The target is an archaeal CBS domain-containing protein: MSFENIPDKKVSELMTGYVLMVEPELTVLETIEKMMEQNFRCIIVTRMAPYKELGFVTRFDIMEKVIGRGKNPFRVRITEIMDKPVYYIAHDATIREAAKIMGENHVCNLPVKKDGNVIGVISSSDIFNEYLSKTA

The starting design is a 69-residue minibinder: MLTREEIIELAMDGFRDSFLEDVREELEAKGKDAKKIGLDDLTPAELRRYERQSAQWWRVLTAFFADDQ

Folding the sequences together gives this model.
Amino acid sequence: MSFENIPDKKVSELMTGYVLMVEPELTVLETIEKMMEQNFRCIIVTRMAPYKELGFVTRFDIMEKVIGRGKNPFRVRITEIMDKPVYYIAHDATIREAAKIMGENHVCNLPVKKDGNVIGVISSSDIFNEYLSKTA
Amino acid sequence: MLTREEIIELAMDGFRDSFLEDVREELEAKGKDAKKIGLDDLTPAELRRYERQSAQWWRVLTAFFADDQ
């Protein structure tokens, strides 16, 4: 699928503007419970003292690395299933730039940074739905 | 092509197998023969833990796959 006519709208205009952050010591089970309670599809693994972003986990990571492998979610730490590497995008980048990074690196979600902080997540579904809304 | 129910069932089977492997390892660490441990071989405490964790995982999986916003 080609997004040849993807508009120059900024990532910040289309992204989900909040993120769930979890400490690296949480289990996968505890993390999924937090995701469901707060209706999040992705999480940032973060140590708070001193502040350091450690990784990014998506629903796909949970599906592939836990559910599909029959792992015990009470014993697997969230750090064991993080994406490596994590691909970020600036809040003021275009969604065309976001789509390019996603395609080149085979990822469907990018955490969005502003002033050194993750402030949101943009997904390929967000971009695709924007394209469909303009071509309908 | 697997349904959501089939995926959940496979995940629950995987959890059961992993739980039993953990029990087997605990017995081996104590120097005991732990071959072919099944659910019927669990102590009452182990079975209560399995049942509690199994129920919790099932609820989490069910909600996880119902979230389709």

The site is a hydrophobic patch on the target's helices, made of L29, I32, M36, I62, M63, V66 and I67 and bordered by the charged E33, R41 and R59. Beside it, a target loop runs from G70 to R75. The binder lays helix 2 across the patch, while helix 1 meets the loop. All structures and binding outcomes here come from computation, not from measurement. Each mutant is built on and compared with the template, meaning the best design so far, and mutations always refer to the binder.

## Mutant 1: W57E and L61M

W57E with L61M likely makes a far looser binder than the template. Both positions are on helix 2, where W57 lies against target L29, I32, V66, I67 and P73, and L61 against target I67. The mutant has no reliable binding pose. Putting a carboxylate on a hydrophobic patch is a plausible cause, though the methionine may contribute.

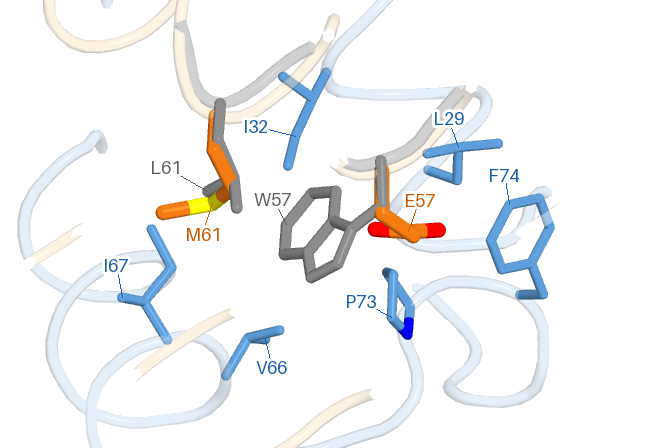
W57E and L61M laid onto the template's pose near target L29, I32, I67 and P73, with old side chains gray, new ones orange and target residues blue. Here and below, any dashes link polar atoms that lie close in one sampled model; the text follows the consensus of the predictions, so the two can differ.

## Mutant 2: S18L and W57V

For predicted binding, S18L with W57V is severely detrimental. Binder S18, on helix 1, only grazes target G70 and N72, so the broader contact at stake is that of W57. The mutant cannot be placed with confidence. Valine is hydrophobic but probably too short to cover the same surface as an indole ring; the effect of the leucine cannot be separated out.

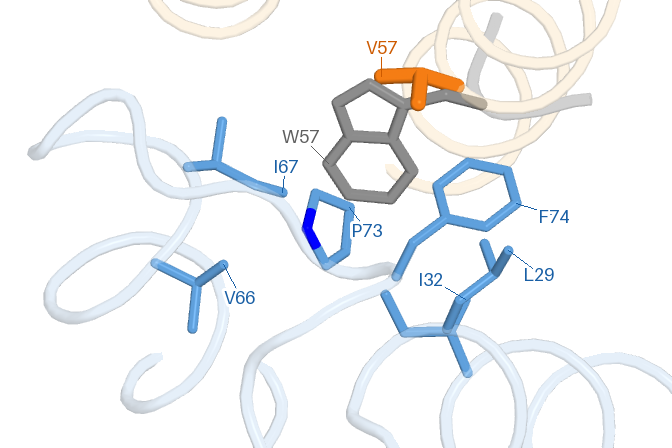
W57V beside target L29, I32, V66, I67, P73 and F74.

## Mutant 3: S18A and D22Q

S18A with D22Q has essentially no effect on modelled binding. On helix 1, A18 settles against target N72, while Q22 trades the aspartate's salt bridge with target R75 for a hydrogen bond. Elsewhere, binder I7 reaches target M63 and binder A11 reaches target I67, which loses contact with binder W57 and F64. These gains and losses may cancel, and neither mutation is kept.

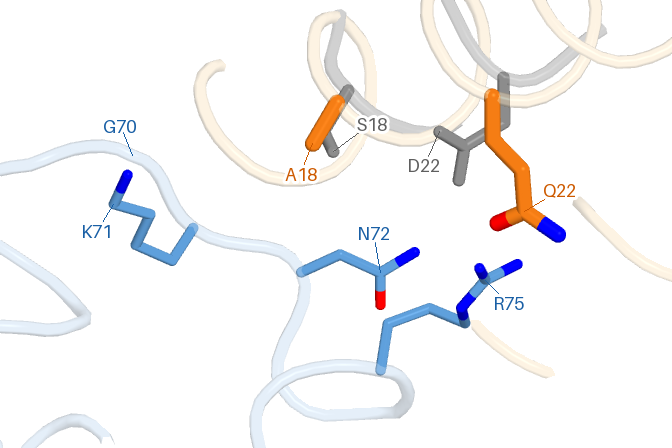
D22Q and S18A beside target G70, K71, N72 and R75.

## Mutant 4: L61F and F65A

Swapped into the template, L61F and F65A greatly impair predicted binding. In the template's helix 2, L61 touches target I67 and F65 covers target M63 and I67. No convincing pose emerges for the mutant. Alanine may leave that surface uncovered, and a rigid ring at position 61 may fit poorly where leucine sits.

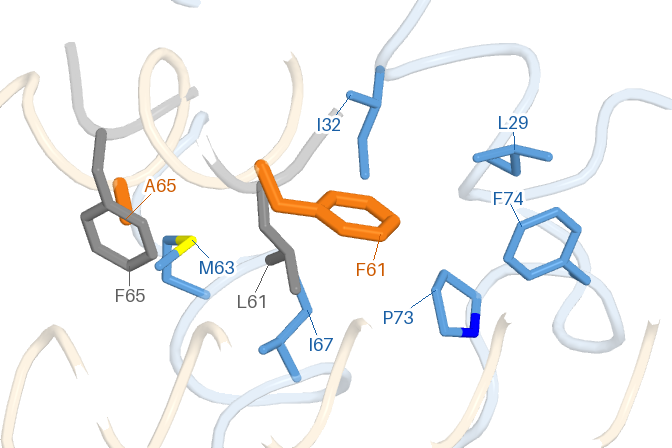
L61F and F65A with target L29, I32, M63, I67, P73 and F74.

## Mutant 5: E26K and L61F

E26K with L61F is expected to make the binder much looser. On helix 1, E26 brushes target R75, whereas K26 makes no consistent contact. Binder position 61 leaves target I67 for L29 and F74, and the pose shifts. Binder I7, G14 and S18 gain contacts, but binder F15, Q53 and Q56 lose their packing against target N72, F74 and L29, respectively. Both mutants containing L61F fare badly, which suggests that the ring disturbs the fit, although it is never tested alone.

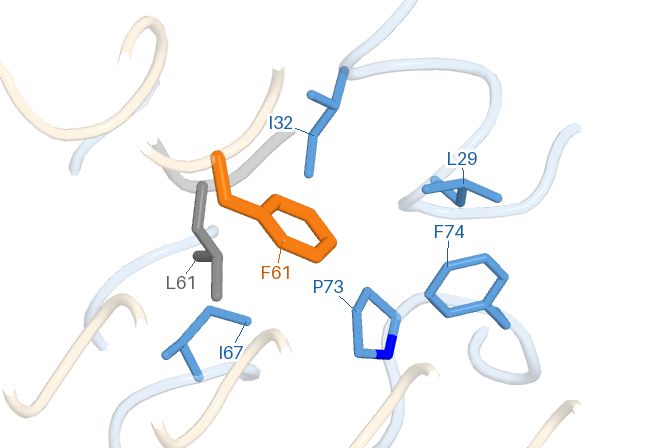
L61F with target L29, I32, I67, P73 and F74.

## Mutant 6: W57L and V60Y

The pairing of W57L and V60Y is predicted to be highly detrimental. Binder V60 sits about a turn from W57 and nestles against target L29, I32, E33 and M36. Leucine probably underfills the tryptophan's place while tyrosine may crowd the valine's, but there is no dependable pose to confirm either idea.

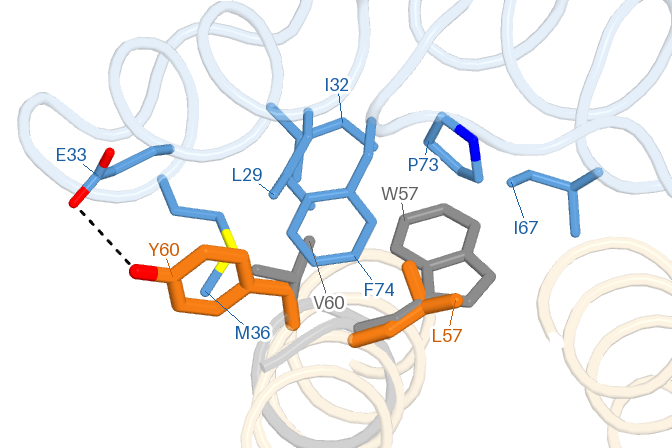
W57L and V60Y near target L29, I32, E33, M36, I67 and P73.

## Mutant 7: W57V and V60A

W57V with V60A is computed to be strongly unfavorable for binding. Both mutations shrink helix 2 side chains that share target L29 and I32, and the binder no longer finds a well-defined position. Since neither adds charge or bulk, lost hydrophobic packing is the simplest reading.

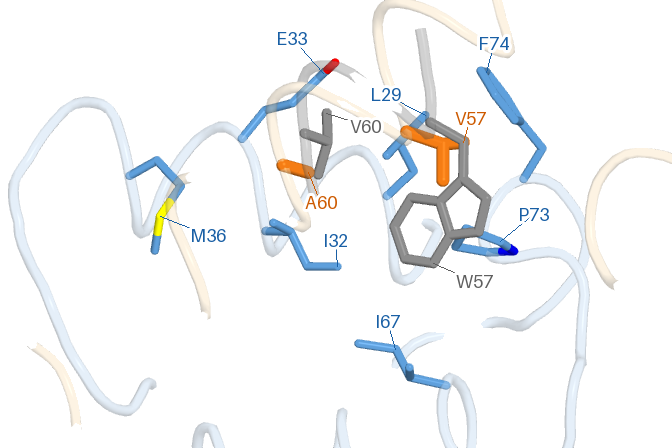
W57V and V60A near target L29, I32, E33, M36, I67 and P73.

## Mutant 8: W57R and D68Y

Introducing W57R and D68Y sharply impairs modelled binding. Binder D68, in the loop after helix 2, only skims target R41 in the template, and the mutant's placement is uncertain. Arginine is long, but its charged tip is probably a poor substitute for tryptophan on the hydrophobic patch. The share due to the tyrosine is unknown.

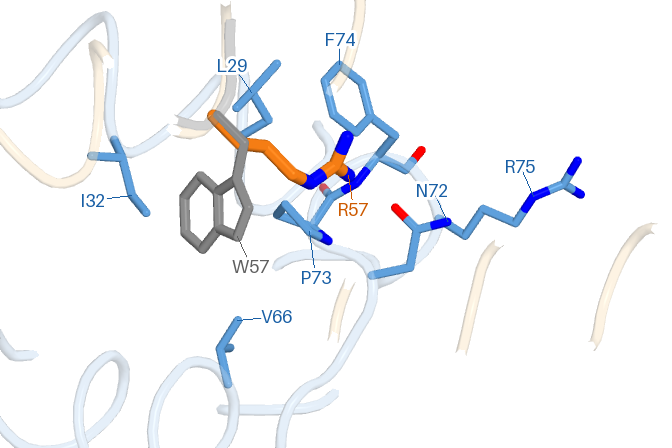
W57R laid onto the template's pose near target L29, I32, V66, P73 and F74.

## Mutant 9: S18A and Q56R

S18A with Q56R likely makes a tighter binder. On helix 2, R56 keeps the glutamine's packing against target L29 and F74 and turns its hydrogen bond with target E33 into a salt bridge. Binder A18 again meets target N72, and target I67 gains binder A11 while losing binder F64.

Arginine seems well suited here, with a hydrocarbon stem for the patch and a positive tip for the acid at its edge. The neutral result for S18A with D22Q hints that Q56R matters more, without isolating it. Both mutations enter the template.

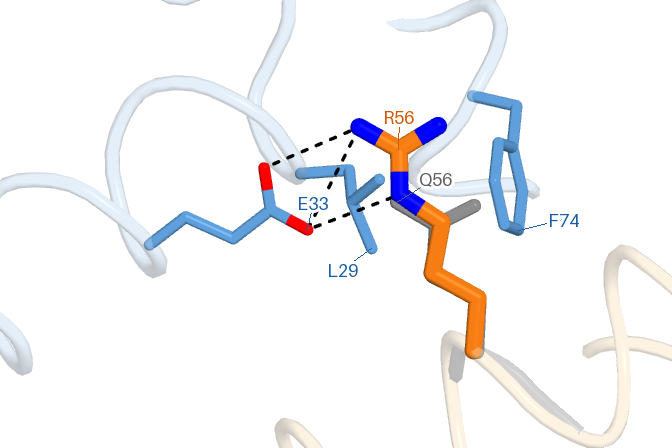
Q56R with target L29, E33 and F74.

## Mutant 10: D22N and F65L

For predicted binding, D22N with F65L is beneficial. Binder N22 keeps the hydrogen bond to target N72 and the packing against target R75, but gives up the salt bridge. Binder L65 holds target M63 and releases I67. Meanwhile, binder F64 gains target I32 and I67, and binder A11 slips away from the latter. A smaller neighbor may let F64 seat more fully, though either mutation could account for the gain. Both are carried forward, joining S18A and Q56R.

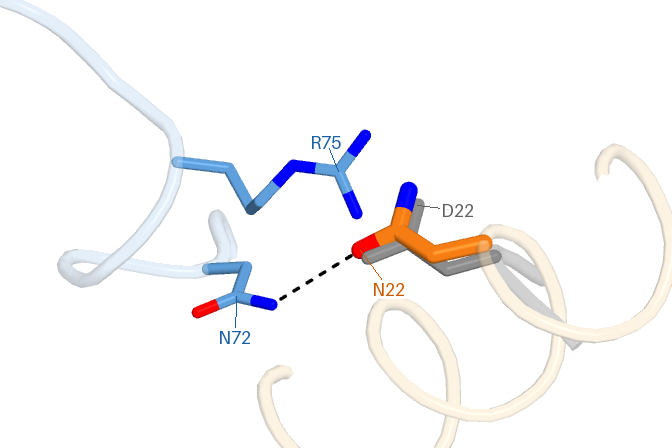
D22N with target N72 and R75.

## Mutant 11: R56E and W57I

R56E with W57I comes out as very unfavorable in the prediction. In the template, R56 pairs with target E33 and W57 covers target L29, I32, I67 and P73; the mutant has no trustworthy pose. A glutamate would be expected to repel target E33, and isoleucine lacks the indole's broad face, so both may do harm.

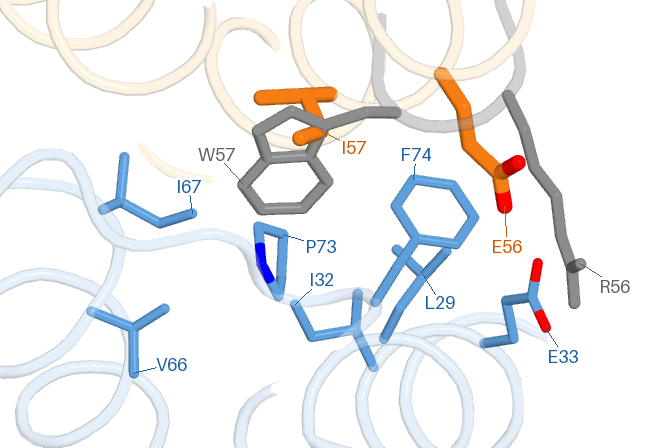
W57I and R56E near target L29, I32, E33, I67, P73 and F74.

## Mutant 12: F64I and L65F

Placed in the template, F64I and L65F impair computed binding. Near the end of helix 2, I64 retains target I32, R59 and I62 and the backbone hydrogen bond to R59, but loses the ring's reach to target M36, M63 and I67. Binder F65 and A11 regain target I67, and binder W57 regains target V66, while binder R56 and W57 both leave target L29. Restoring the ring at position 65 apparently does not make up for removing the one at 64.

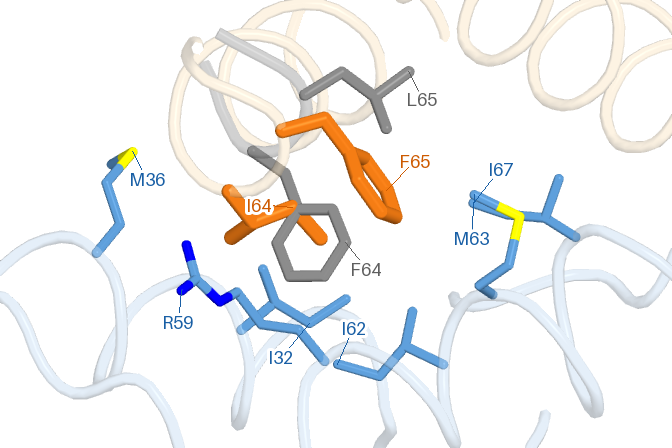
F64I and L65F with target I32, M36, R59, I62, M63 and I67.

## Mutant 13: A63K and D68M

A63K with D68M likely leaves the binder neither tighter nor looser. On helix 2, K63 rests against target M36, which alanine hardly reaches. Binder M68 replaces the aspartate's salt bridge to target R59 with packing against target R59 and M63. The added packing may offset the lost charge pair, and the template stays as it is.

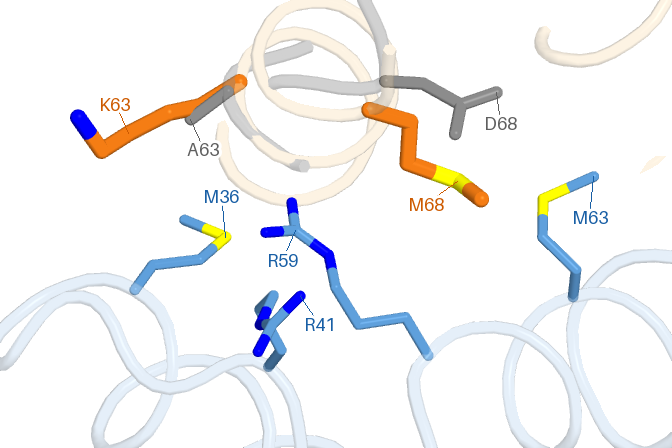
D68M and A63K with target M36, R41, R59 and M63.

## Mutant 14: Q53K and R56L

For modelled binding, Q53K with R56L is strongly detrimental. Binder Q53 and R56, about a turn apart on helix 2, both lean on target F74 in the template, and the mutant cannot be positioned reliably. Leucine cannot pair with target E33, and a positive charge at position 53 seems not to compensate. The lysine could also carry a cost of its own.

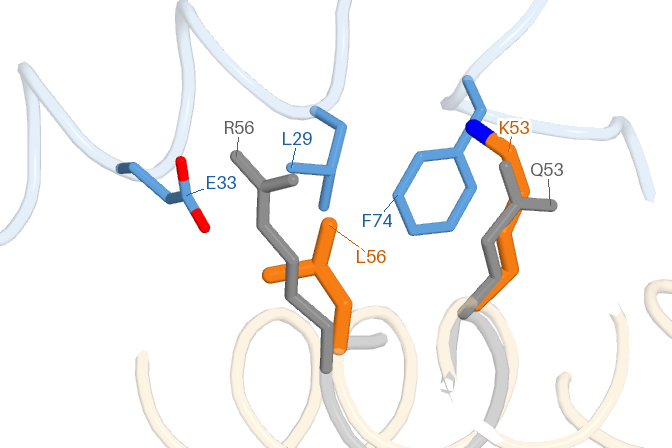
R56L and Q53K laid onto the template's pose with target L29, E33 and F74.

## Mutant 15: G14T and F64W

The predicted effect of G14T with F64W is highly unfavorable. On helix 1, T14 makes fuller contact with target G70. Binder W64 keeps most of the phenylalanine's contacts, but both it and binder L61 lose target I67. Binder A11 picks up that residue, and binder W57 gains target F74. Either larger side chain may cause crowding, but these modest changes do not explain so large a drop.

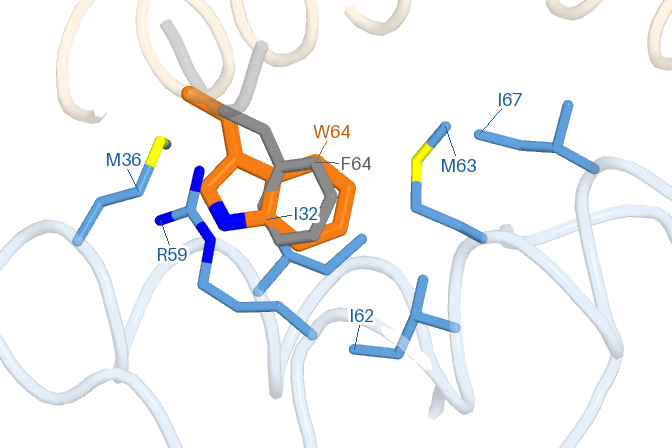
F64W with target I32, M36, R59, I62, M63 and I67.

## Mutant 16: A11G and D67S

Swapping in A11G and D67S does not appreciably alter predicted binding. Position 11 on helix 1 remains at the fringe of target I67. At the end of helix 2, D67 makes a backbone hydrogen bond to target R41, whereas S67 hydrogen-bonds to target R59. Binder I7, L10 and A18 gain target M63, I67 and K71, respectively, as binder F64 loses target I67. The exchange appears even, and neither mutation is kept.

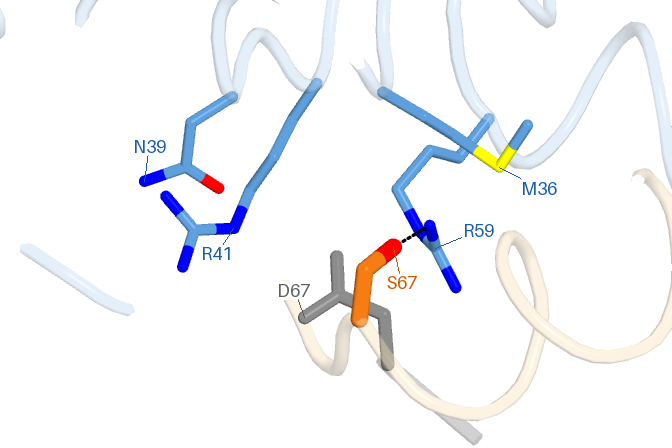
D67S with target M36, N39, R41 and R59.

## Mutant 17: F15L and F19L

F15L with F19L is expected to give a far looser binder. On helix 1, F15 spans target N72, P73 and F74, while F19 only brushes N72. The mutant has no clear pose. Leucine at position 15 may cover the target loop less well than a flat ring, or removing both rings may disturb the binder's own packing.

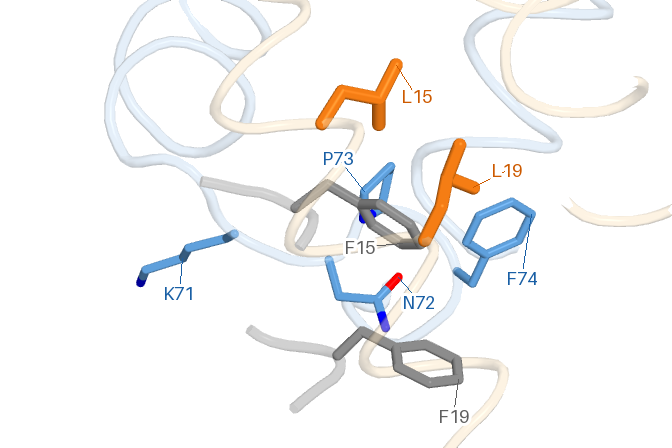
F15L and F19L with target K71, N72, P73 and F74.

## Mutant 18: F19L and F64Y

For computed binding, F19L with F64Y is severely detrimental. Binder position 19 stays marginal to target N72. Binder Y64 keeps most of the phenylalanine's contacts, loses target M63 and adds a hydrogen bond to the backbone of target R59. The contacts alone do not account for the loss. Burying a hydroxyl may be costly, but F19L also appears in the previous mutant and could be responsible.

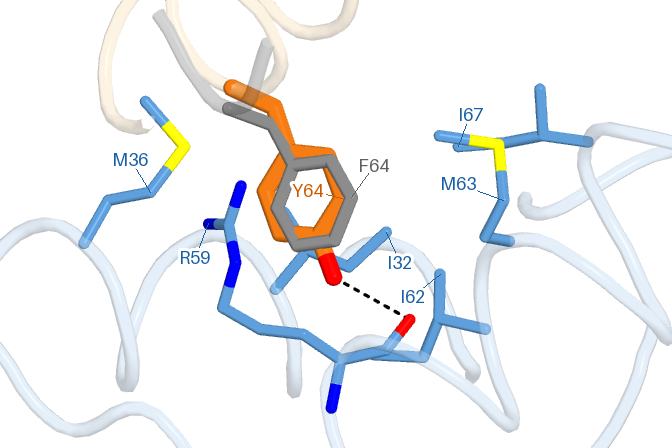
F64Y with target I32, M36, R59, I62, M63 and I67.

## Mutant 19: A11L and R56L

A11L with R56L is predicted to be very unfavorable. No credible pose is found. Leucine at binder position 56 again removes the partner for target E33, the likeliest common cause with mutant 14. Added bulk at binder position 11, close to target I67, may also interfere.

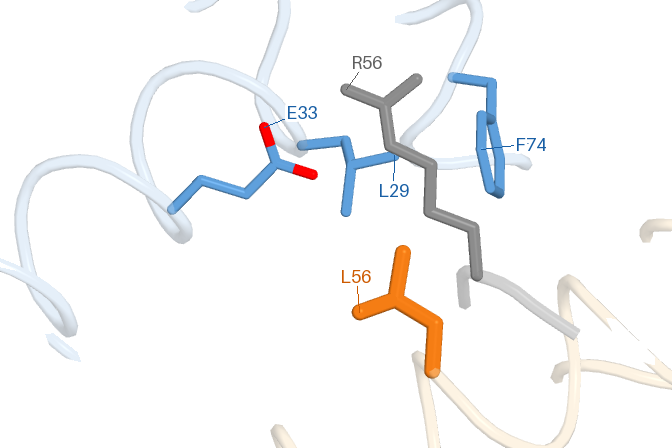
R56L with target L29, E33 and F74.

## The resulting design

The best design overall is mutant 10: MLTREEIIELAMDGFRDAFLENVREELEAKGKDAKKIGLDDLTPAELRRYERQSARWWRVLTAFLADDQ

It carries S18A, D22N, Q56R and F65L, has a confidently modelled interface, and is predicted to bind better than the starting design.

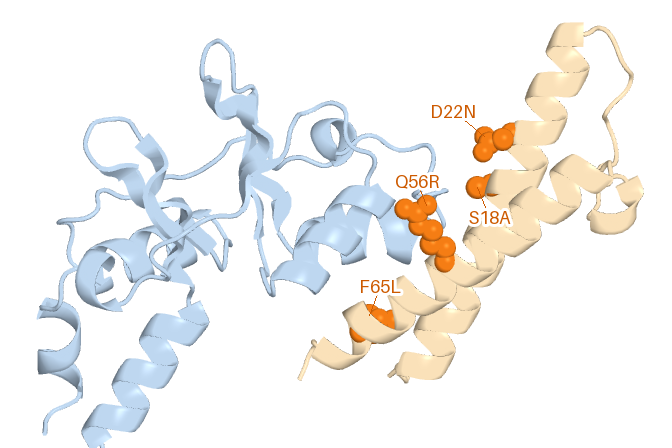
The whole final complex, with the target pale blue, the binder pale orange and the side chains that differ from the start as orange spheres.

## What this target wants

The predictions favor a hydrophobic face on binder helix 2, built around W57 and F64. The tryptophan spans target L29, I32, I67 and P73, and the phenylalanine reaches from target I32 and M36 to R59, I62, M63 and I67. Around them, the best design uses the aliphatic side chains V60, L61 and L65. At binder position 56, the favored residue is arginine, which can both pack against target L29 and F74 and pair with target E33, with binder Q53 also resting on F74.

Against the target loop, the predictions favor keeping binder F15 and F19, with a small residue at 18 and a polar one at 22. A salt bridge to target R75 appears dispensable. Binder positions 63, 67 and 68 accept the substitutions tried, as does position 11 with glycine, but show no predicted gain.

Because the mutations come in pairs, the warnings about single positions are inferences. The best supported is to keep binder W57, since every mutant replacing it, whether with a charged or an aliphatic residue, is predicted to bind far worse. The predictions also argue against leucine or glutamate at 56, alanine or tyrosine at 60, phenylalanine at 61, alanine at 65, and exchanging F64 for a smaller, larger or more polar side chain.